Target, a thioesterase: MDIDVRFRDIDALGHVNNAVYATYIEQARTRYFREVLDIDISQSSNVLASISIDFRRPVELSDDRVTVTVDLAELGRSSVTMAHEVRVGDAVVAEAEATIVSLDPDTGKPTPIPEDHRAAMESYHDV

Starting nanobody (VHH): QVQLVESGGGLVQPGGSLRLSCAASGFTISKNIMTWVRQAPGKGPEWIATIFQTGLLVYADSTKGRFTISRDNAKNTLYLQMTSLKPEDTALYYCARIDLRSDSDDGIDYRGPGTQVTVSS

In silico complex, binder last:
Amino acid sequence: MDIDVRFRDIDALGHVNNAVYATYIEQARTRYFREVLDIDISQSSNVLASISIDFRRPVELSDDRVTVTVDLAELGRSSVTMAHEVRVGDAVVAEAEATIVSLDPDTGKPTPIPEDHRAAMESYHDV
Amino acid sequence: QVQLVESGGGLVQPGGSLRLSCAASGFTISKNIMTWVRQAPGKGPEWIATIFQTGLLVYADSTKGRFTISRDNAKNTLYLQMTSLKPEDTALYYCARIDLRSDSDDGIDYRGPGTQVTVSS
């Protein structure tokens, strides 16, 4: 997924603020959920349980855009762990792992990923 | 060795308040999904409040607005602040660590022995 680097993303040092990388990854995840799972994440009971980001190179406004990849690192009973690369062209500028949990909206209890969503993710990632 | 020890329960009048504590050892609470669960006599367990590694809080509808989960990472301790207590809140309250890789239906890989809360006139 290609994401434009915006002037508002840039800190006083001329680099994309580290916190903004999480918003790029969130945009890619939101698109992934809509396109692969046919769900509007704003109306779903999925939550981000954890995220880790390893920053390799700064990104500047002149880089114009980044590409965020979405890969399946682990598919559990009630959770999915996605691996991400943030790229400028072919260069990896950050790596991330994010764990999303399916919850019961009334209790907050983890619930199994629906079988059609599991199958869709497995088919998309050829696993 | 993983250990969870709850405290702060007791007898309280309706409308009262209590603060439960859950002291953790053998692991870091801020790096894990932690939850408070209650079980009333003759009823199934009820998840009431969960805190995720990101700091996201999720509450059950039955206690939303009255109960607040929090943690003190320096003390490795989980808290449940309960207010506006009702007789229906009478239960054994325990904290639990959630491991999403667990084969269990609820993901609980460790729980404490619990602390009794009794709300009565």
């Amino acid at each position: 997924m290609d994401i434009d680097v915006r002037f508002r993303d840039i800190d006083a040092l001329g680099h994309v603020n580290n916190a903004v990388y999480a918003t790029y990854i969130e945009q890619a995840r939101t698109r992934y959920f809509r396109e692969v799972l046919d769900i509007d994440i704003s109306q779903s009971s999925n939550v981000l349980a954890s995220i880790s980001i390893d920053f390799r190179r700064p990104v500047e406004l002149s880089d114009d855009r980044v590409t965020v990849t979405v890969d399946l690192a682990e598919l559990g009973r009630s959770s999915v762990t996605m691996a991400h690369e943030v790229r400028v062209g072919d260069a990896v500028v950050a790596e991330a792992e994010a764990t999303i949990v399916s919850l019961d909206p009334d209790t907050g209890k983890p619930t199994p990923i629906p079988e059609d969503h599991r199958a869709a993710m497995e088919s998309y990632h050829d696993v | 060795q993983v250990q969870l020890v709850e405290s702060g329960g007791g007898l309280v009048q309706p409308g009262g308040s209590l603060r439960l504590s859950c002291a953790a050892s053998g692991f870091t609470i801020s790096k894990n999904i932690m939850t408070w669960v209650r079980q009333a006599p003759g009823k199934g367990p009820e998840w009431i409040a969960t805190i995720f590694q990101t700091g996201l809080l999720v509450y059950a509808d039955s206690t939303k607005g009255r109960f607040t989960i929090s943690r003190d990472n320096a003390k490795n301790t989980l808290y449940l602040q309960m207010t506006s207590l009702k007789p229906e809140d009478t239960a054994l309250y325990y904290c639990a660590r959630i491991d999403l890789r667990s084969d269990s239906d609820d993901g609980i890989d460790y729980r404490g022995p619990g602390t009794q809360v009794t709300v009565s006139s």

The site combines target strand residues V47 to I51, S79 and V101 with target loop residues R77, S78, L103 and P105 to P110. Numbering is sequential along each chain, not by an antibody scheme, and residues belong to the nanobody unless identified as the target's. All structures and binding effects are computed, not measured, and may be mistaken.

In the starting model, Q53 and T54 of CDR2 form backbone hydrogen bonds with target A49, while F52 and L56 cover nearby hydrophobic side chains. CDR3 contributes L100 and D105, and framework W47 rests against target K109 and P110. Each step mutates the working design, the best so far, and its mutations are kept only if the variant improves on it.

Step 1 makes L100→F and D106→R in CDR3, and the variant is predicted to associate far less readily than the starting design. L100 sits against target S79, V101 and P110, whereas D106 only grazes target K109. The variant cannot be placed reliably. The larger ring may crowd the leucine's site, but the charge reversal could also be responsible.

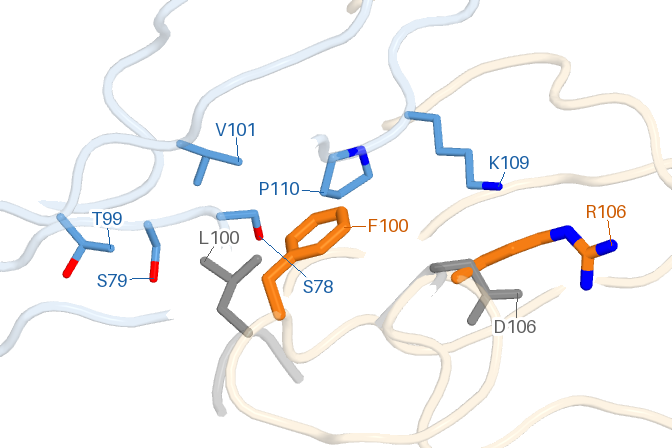
L100→F and D106→R overlaid on the earlier pose near target S79, V101, K109 and P110, with old side chains gray, new ones orange and target residues blue. In every panel, a dashed line is a polar contact in that particular model; the text goes by what most predictions agree on, which may be fewer bonds.

With F52→S and D105→G in step 2, predicted affinity sinks far below that of the working design. F52 covers target V47, A49, V101 and L103, and D105 forms a salt bridge with target R77. No dependable pose emerges. Serine is too small and polar to replace the ring and glycine has no charge, so either loss could contribute.

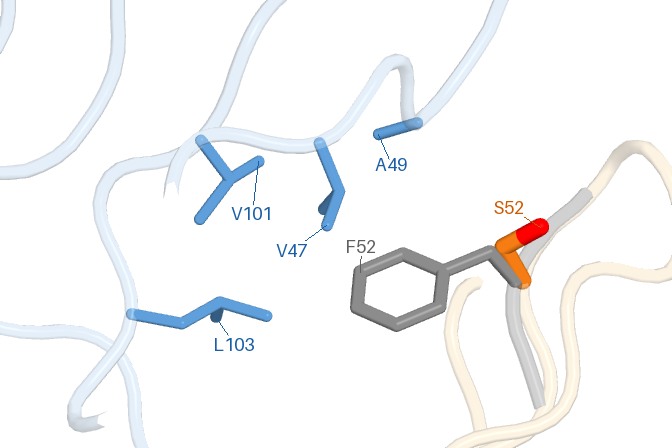
F52→S overlaid on the earlier pose, with target V47, A49, V101 and L103.

Step 3, F52→L with L56→D, is modelled as a worse binder. Both original CDR2 side chains touch target V47, and the variant's placement is uncertain. A smaller hydrophobe and a carboxylate plausibly cover this nonpolar surface less well, though their effects cannot be separated here.

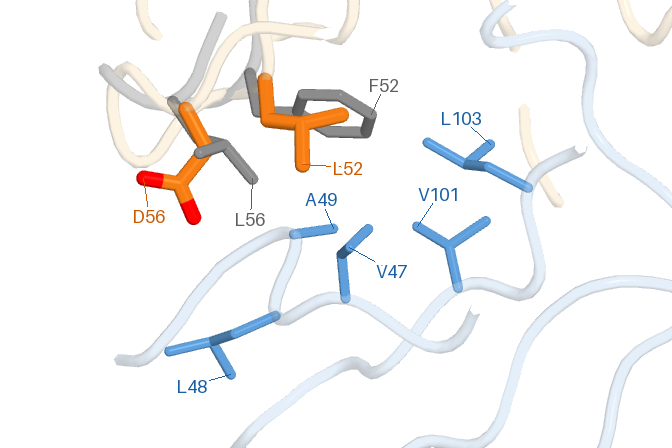
F52→L and L56→D beside target V47, L48, A49, V101 and L103.

Step 4 pairs F52→D with D105→E, and the variant is expected to associate much less readily. It has no trustworthy pose. Glutamate preserves the charge that pairs with target R77, so the likelier cost is an acid replacing the ring on the hydrophobic patch around target V47 and V101.

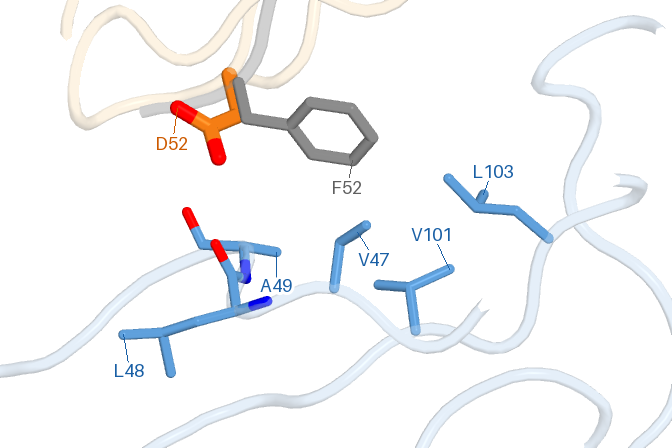
F52→D superimposed on the earlier pose, near target V47, A49, V101 and L103.

After F52→Q and L56→Y in step 5, computed affinity falls far below that of the working design. The new contacts cannot be assigned. Glutamine puts a polar amide where the ring met hydrophobic side chains, and tyrosine, replacing the leucine against target V47, either fails to compensate or adds to the loss.

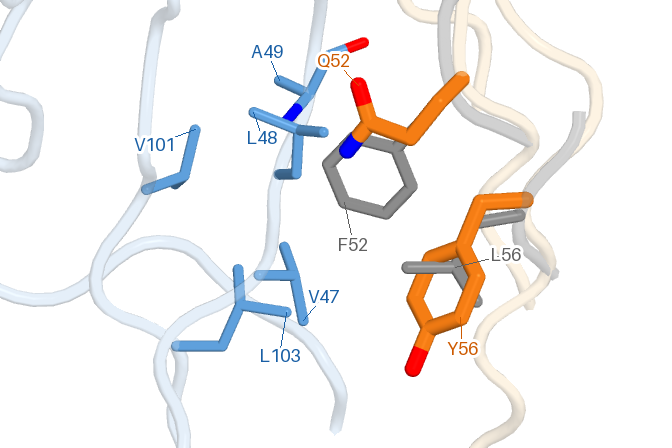
F52→Q and L56→Y laid over the earlier pose, with target V47, L48, A49 and V101.

Step 6, S104→R with D105→S in CDR3, is predicted to be a roughly neutral change. Position 104 only brushes target R77 before and after. S105 gives up the aspartate's salt bridge and backbone hydrogen bond to that arginine and lightly touches target K109, suggesting that these polar contacts contribute little.

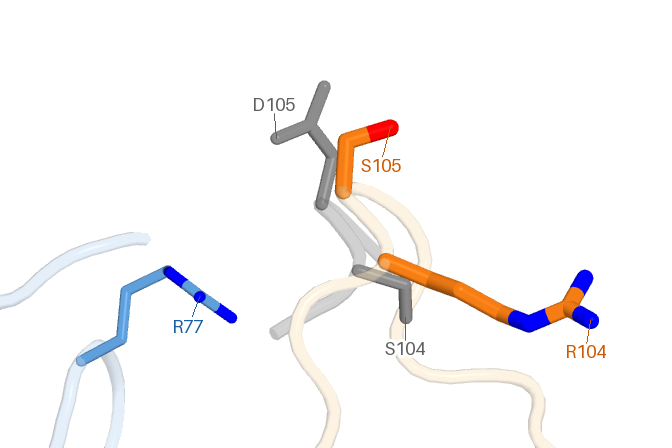
S104→R and D105→S near target R77.

Step 7 introduces L100→V and D105→Y, and the modelled variant associates about as readily as the working design. V100 retains contact with target S79, V101 and P110 and adds a backbone hydrogen bond to target S79, while V58 reaches target G108. Y105 merely skims target R77. A smaller aliphatic residue seems acceptable at position 100, although gains and losses may cancel.

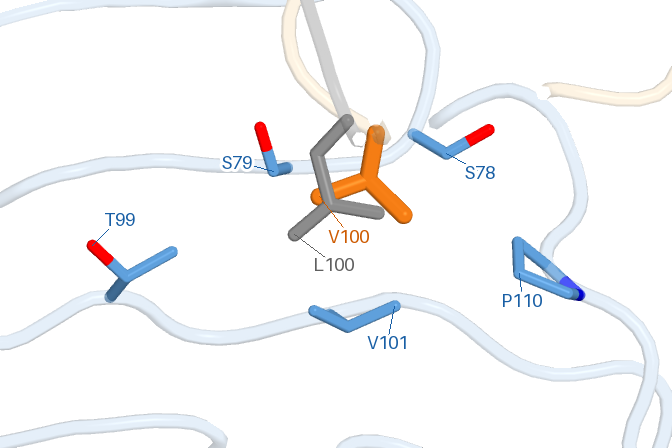
L100→V among target S78, S79, T99, V101 and P110.

With D105→E alone in step 8, predicted affinity stays about level. The longer acid loses the salt bridge and backbone hydrogen bond and hardly reaches target R77. Ion pairs open to water often yield little net energy, which may explain this tolerance. The result also points to F52→D as the main cost in step 4.

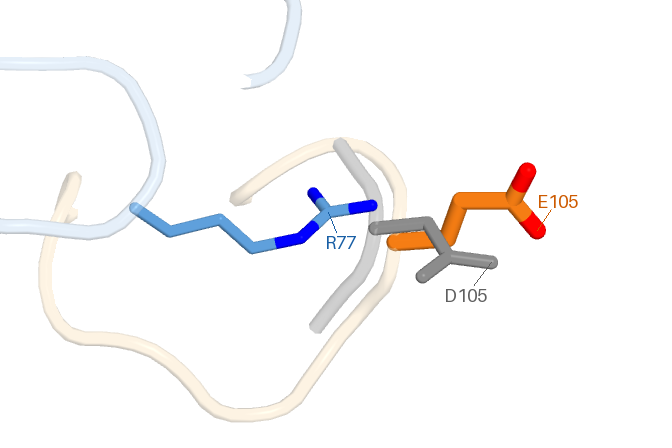
D105→E next to target R77.

Step 9, L56→N in CDR2, gives a far better binder by prediction. Asparagine keeps the contact with target V47 and adds a hydrogen bond to the backbone of target L48, which a leucine side chain cannot make. Elsewhere V58 gains target G108, while F52 loses target L103, L100 loses target S79 and D105 loses its salt bridge. The gain belongs to this one mutation, probably because the amide fastens CDR2 more closely to the target strand. N56 enters the working design.

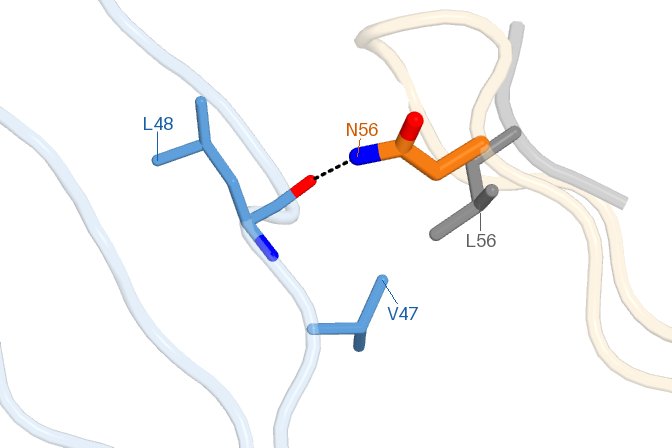
L56→N alongside target V47 and L48.

Step 10 combines T54→V and D106→G, and the variant is computed to associate about as readily as the new working design. Valine, similar in shape to threonine, keeps the contacts with target L48, A49 and S50 and the backbone pairing, but loses the hydroxyl's bond to the target L48 backbone. Position 106 remains peripheral. Among other shifts, I98 replaces W47 against target P110 and D105 pairs with target K109. The hydroxyl appears dispensable in this setting, and neither mutation is kept.

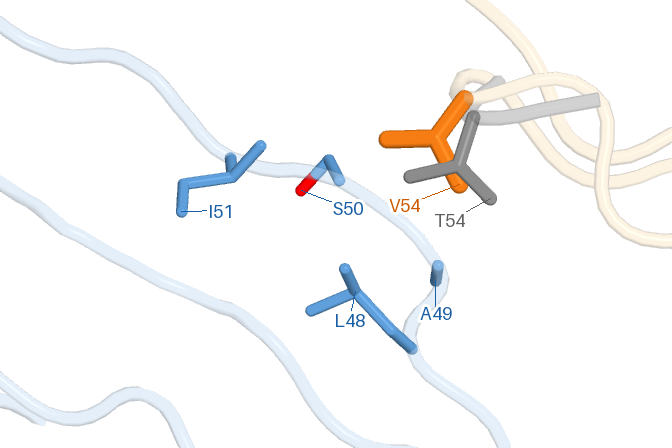
T54→V against target L48, A49, S50 and I51.

With D99→N and G107→P in step 11, predicted affinity rises above that of the working design. Neither CDR3 position contacts the target consistently, before or after. D105 regains its salt bridge with target R77, but given step 8 this hardly explains the result. Proline may stiffen the loop, or removing a charge may alter its shape. Both mutations are carried forward with N56.

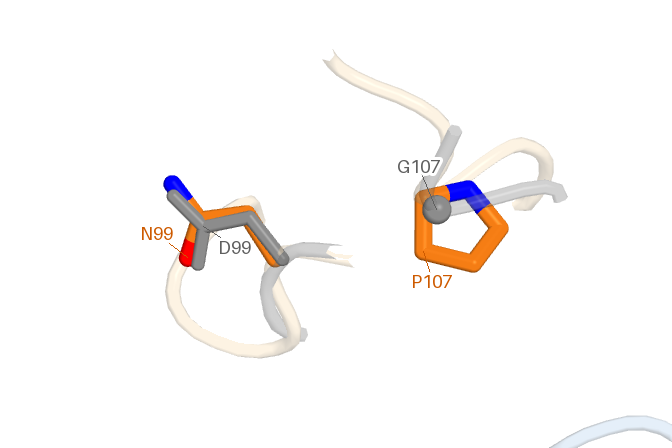
D99→N and G107→P, with no target residue close enough to draw.

Step 12, F52→L with D103→Q, is expected to be a far worse binder. L52 still meets target V47 and A49 but no longer reaches target V101. V58 also loses target L103, although P107 gains target P110. Position 103 in CDR3 only grazes target R77 in either form, so the shortened reach at position 52 is the likelier cause.

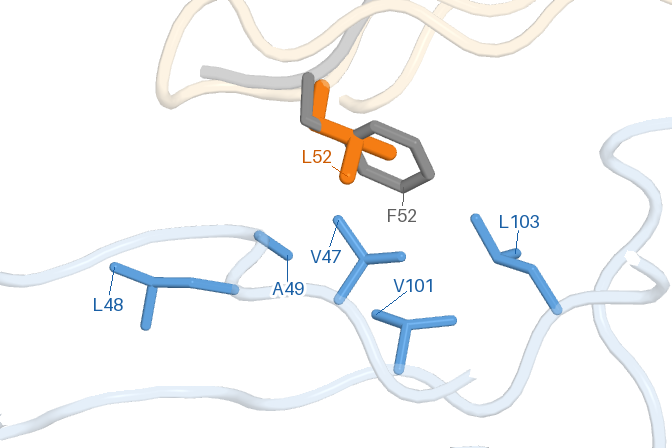
F52→L facing target V47, L48, A49, V101 and L103.

Step 13 makes S104→D, and the variant is predicted to associate about as readily as the working design. The backbone hydrogen bond from S104 to target R77 gives way to a glancing contact, and the added carboxylate forms no salt bridge. This part of CDR3 again appears permissive.

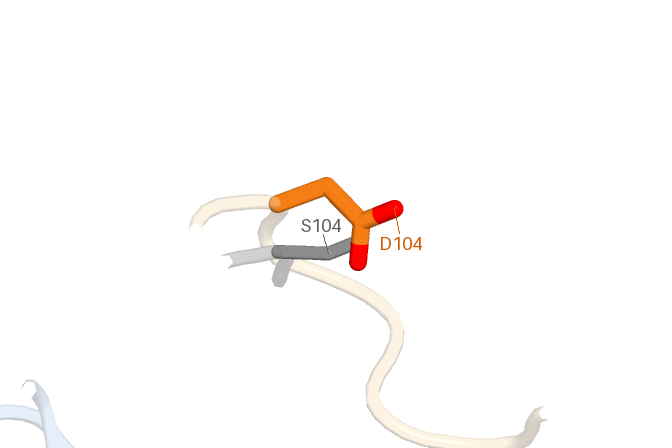
S104→D, with no target residue within drawing range.

After L100→D in step 14, modelled affinity drops far below that of the working design. Aspartate forms hydrogen bonds with target S78 and S79 and stays against target V101, but loses target P110. R101 also gains a salt bridge with target E74. The new polar contacts apparently cannot repay the lost hydrophobic contact and the cost of stripping water from a charge beside a valine.

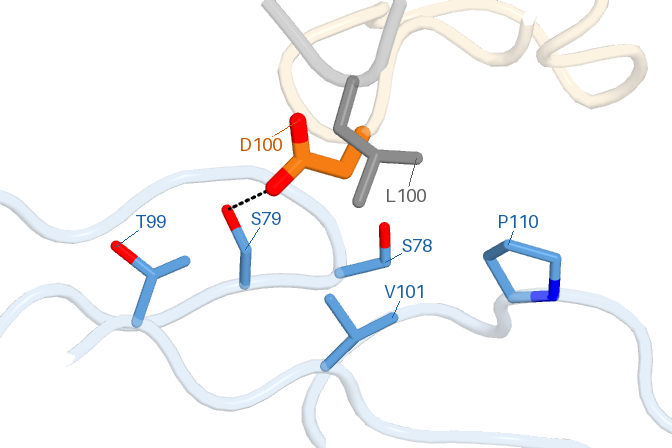
L100→D among target S78, S79, T99, V101 and P110.

Step 15, F52→I with Q53→S, is computed to be a much worse binder. In the working design F52 spans target V47, A49 and V101, and Q53 lies along target A49 and S50. The variant has no reliable pose. Both replacements are smaller and may leave the strand poorly covered, but neither can be singled out.

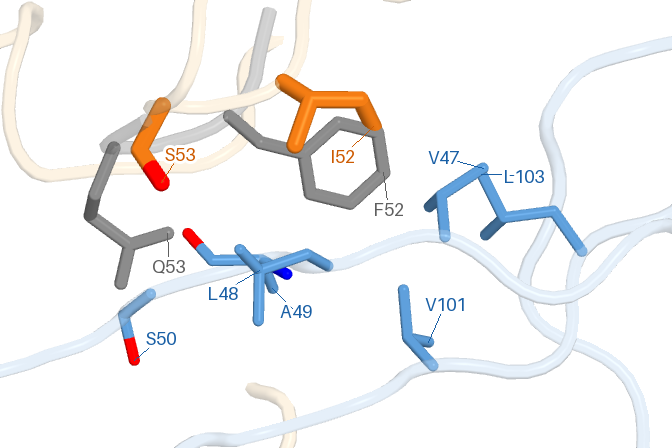
F52→I and Q53→S near target V47, A49, S50 and V101.

When step 16 repeats D105→E, now alongside N56, N99 and P107, predicted affinity remains about level. The salt bridge with target R77 again dwindles to a marginal contact. As in step 8, a pairing visible in the model seems to add little.

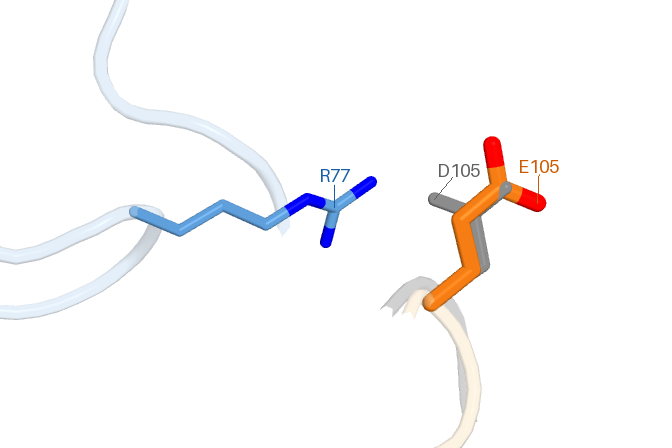
D105→E beside target R77.

Step 17 makes Q53→W, and the variant is expected to associate far less readily. Q53 pairs its backbone with target A49 and rests against target A49 and S50, whereas the tryptophan variant cannot be positioned with confidence. The bulky indole may prevent the close approach that backbone pairing requires.

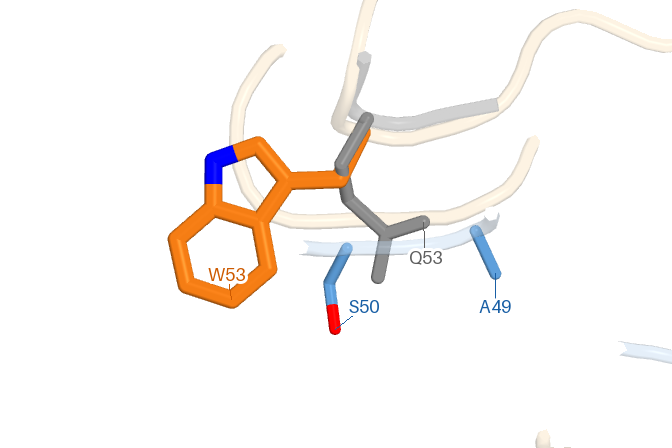
Q53→W next to target A49 and S50.

Step 18, F52→L alone, is predicted to give a far worse binder. Leucine again holds target V47 and A49 but misses target V101, and T54 loses target S50. New contacts from T50, L100 and P107 to target G108, S79 and P110, respectively, do not compensate. This mutation is enough to account for step 12, and it suggests that position 52 needs the ring's breadth as well as its hydrophobicity.

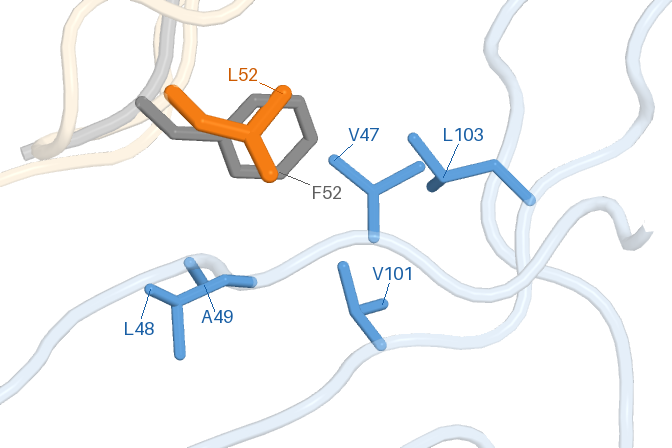
F52→L with target V47, L48, A49, V101 and L103.

The best design overall is that of step 11, carrying L56→N, D99→N and G107→P. It is predicted to bind far better than the starting nanobody, with moderate confidence in its modelled interface.

Final sequence: QVQLVESGGGLVQPGGSLRLSCAASGFTISKNIMTWVRQAPGKGPEWIATIFQTGNLVYADSTKGRFTISRDNAKNTLYLQMTSLKPEDTALYYCARINLRSDSDDPIDYRGPGTQVTVSS

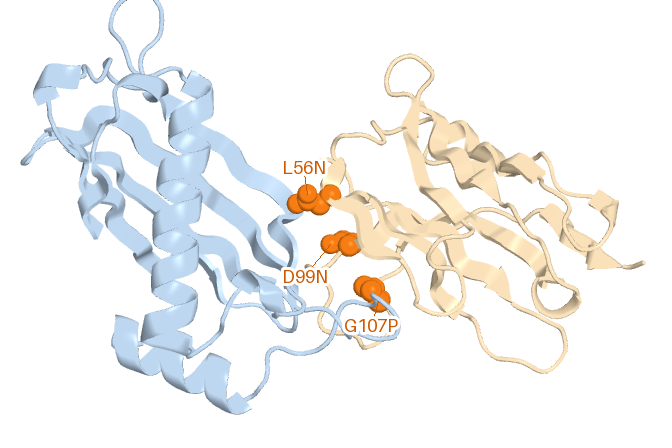
The whole final complex, with the target pale blue, the nanobody pale orange and the side chains from L56→N, D99→N and G107→P as orange spheres.

The predictions favor a binder that lays CDR2 along the target strand from V47 to S50, with the backbones of positions 53 and 54 bonded to target A49. They prefer phenylalanine at position 52, spanning target V47, A49 and V101, and every variant that replaces it fares worse. Position 56 benefits from a small neutral amide that can bond to the target L48 backbone. Glutamine suits position 53, and position 54 accepts threonine or, in the one pairing tried, valine. W47, V58 and D61 also meet the target loop from L103 to P110, but their preferences are untested.

In CDR3, the predictions favor an aliphatic residue at position 100, against target V101 and P110, and the combination of N99 and P107, which probably acts indirectly. Positions 104 and 105 tolerate several side chains, and the salt bridge to target R77 appears optional. The changes to avoid are a smaller or polar residue at position 52, tryptophan at position 53, and an acid at position 100, even when it adds hydrogen bonds.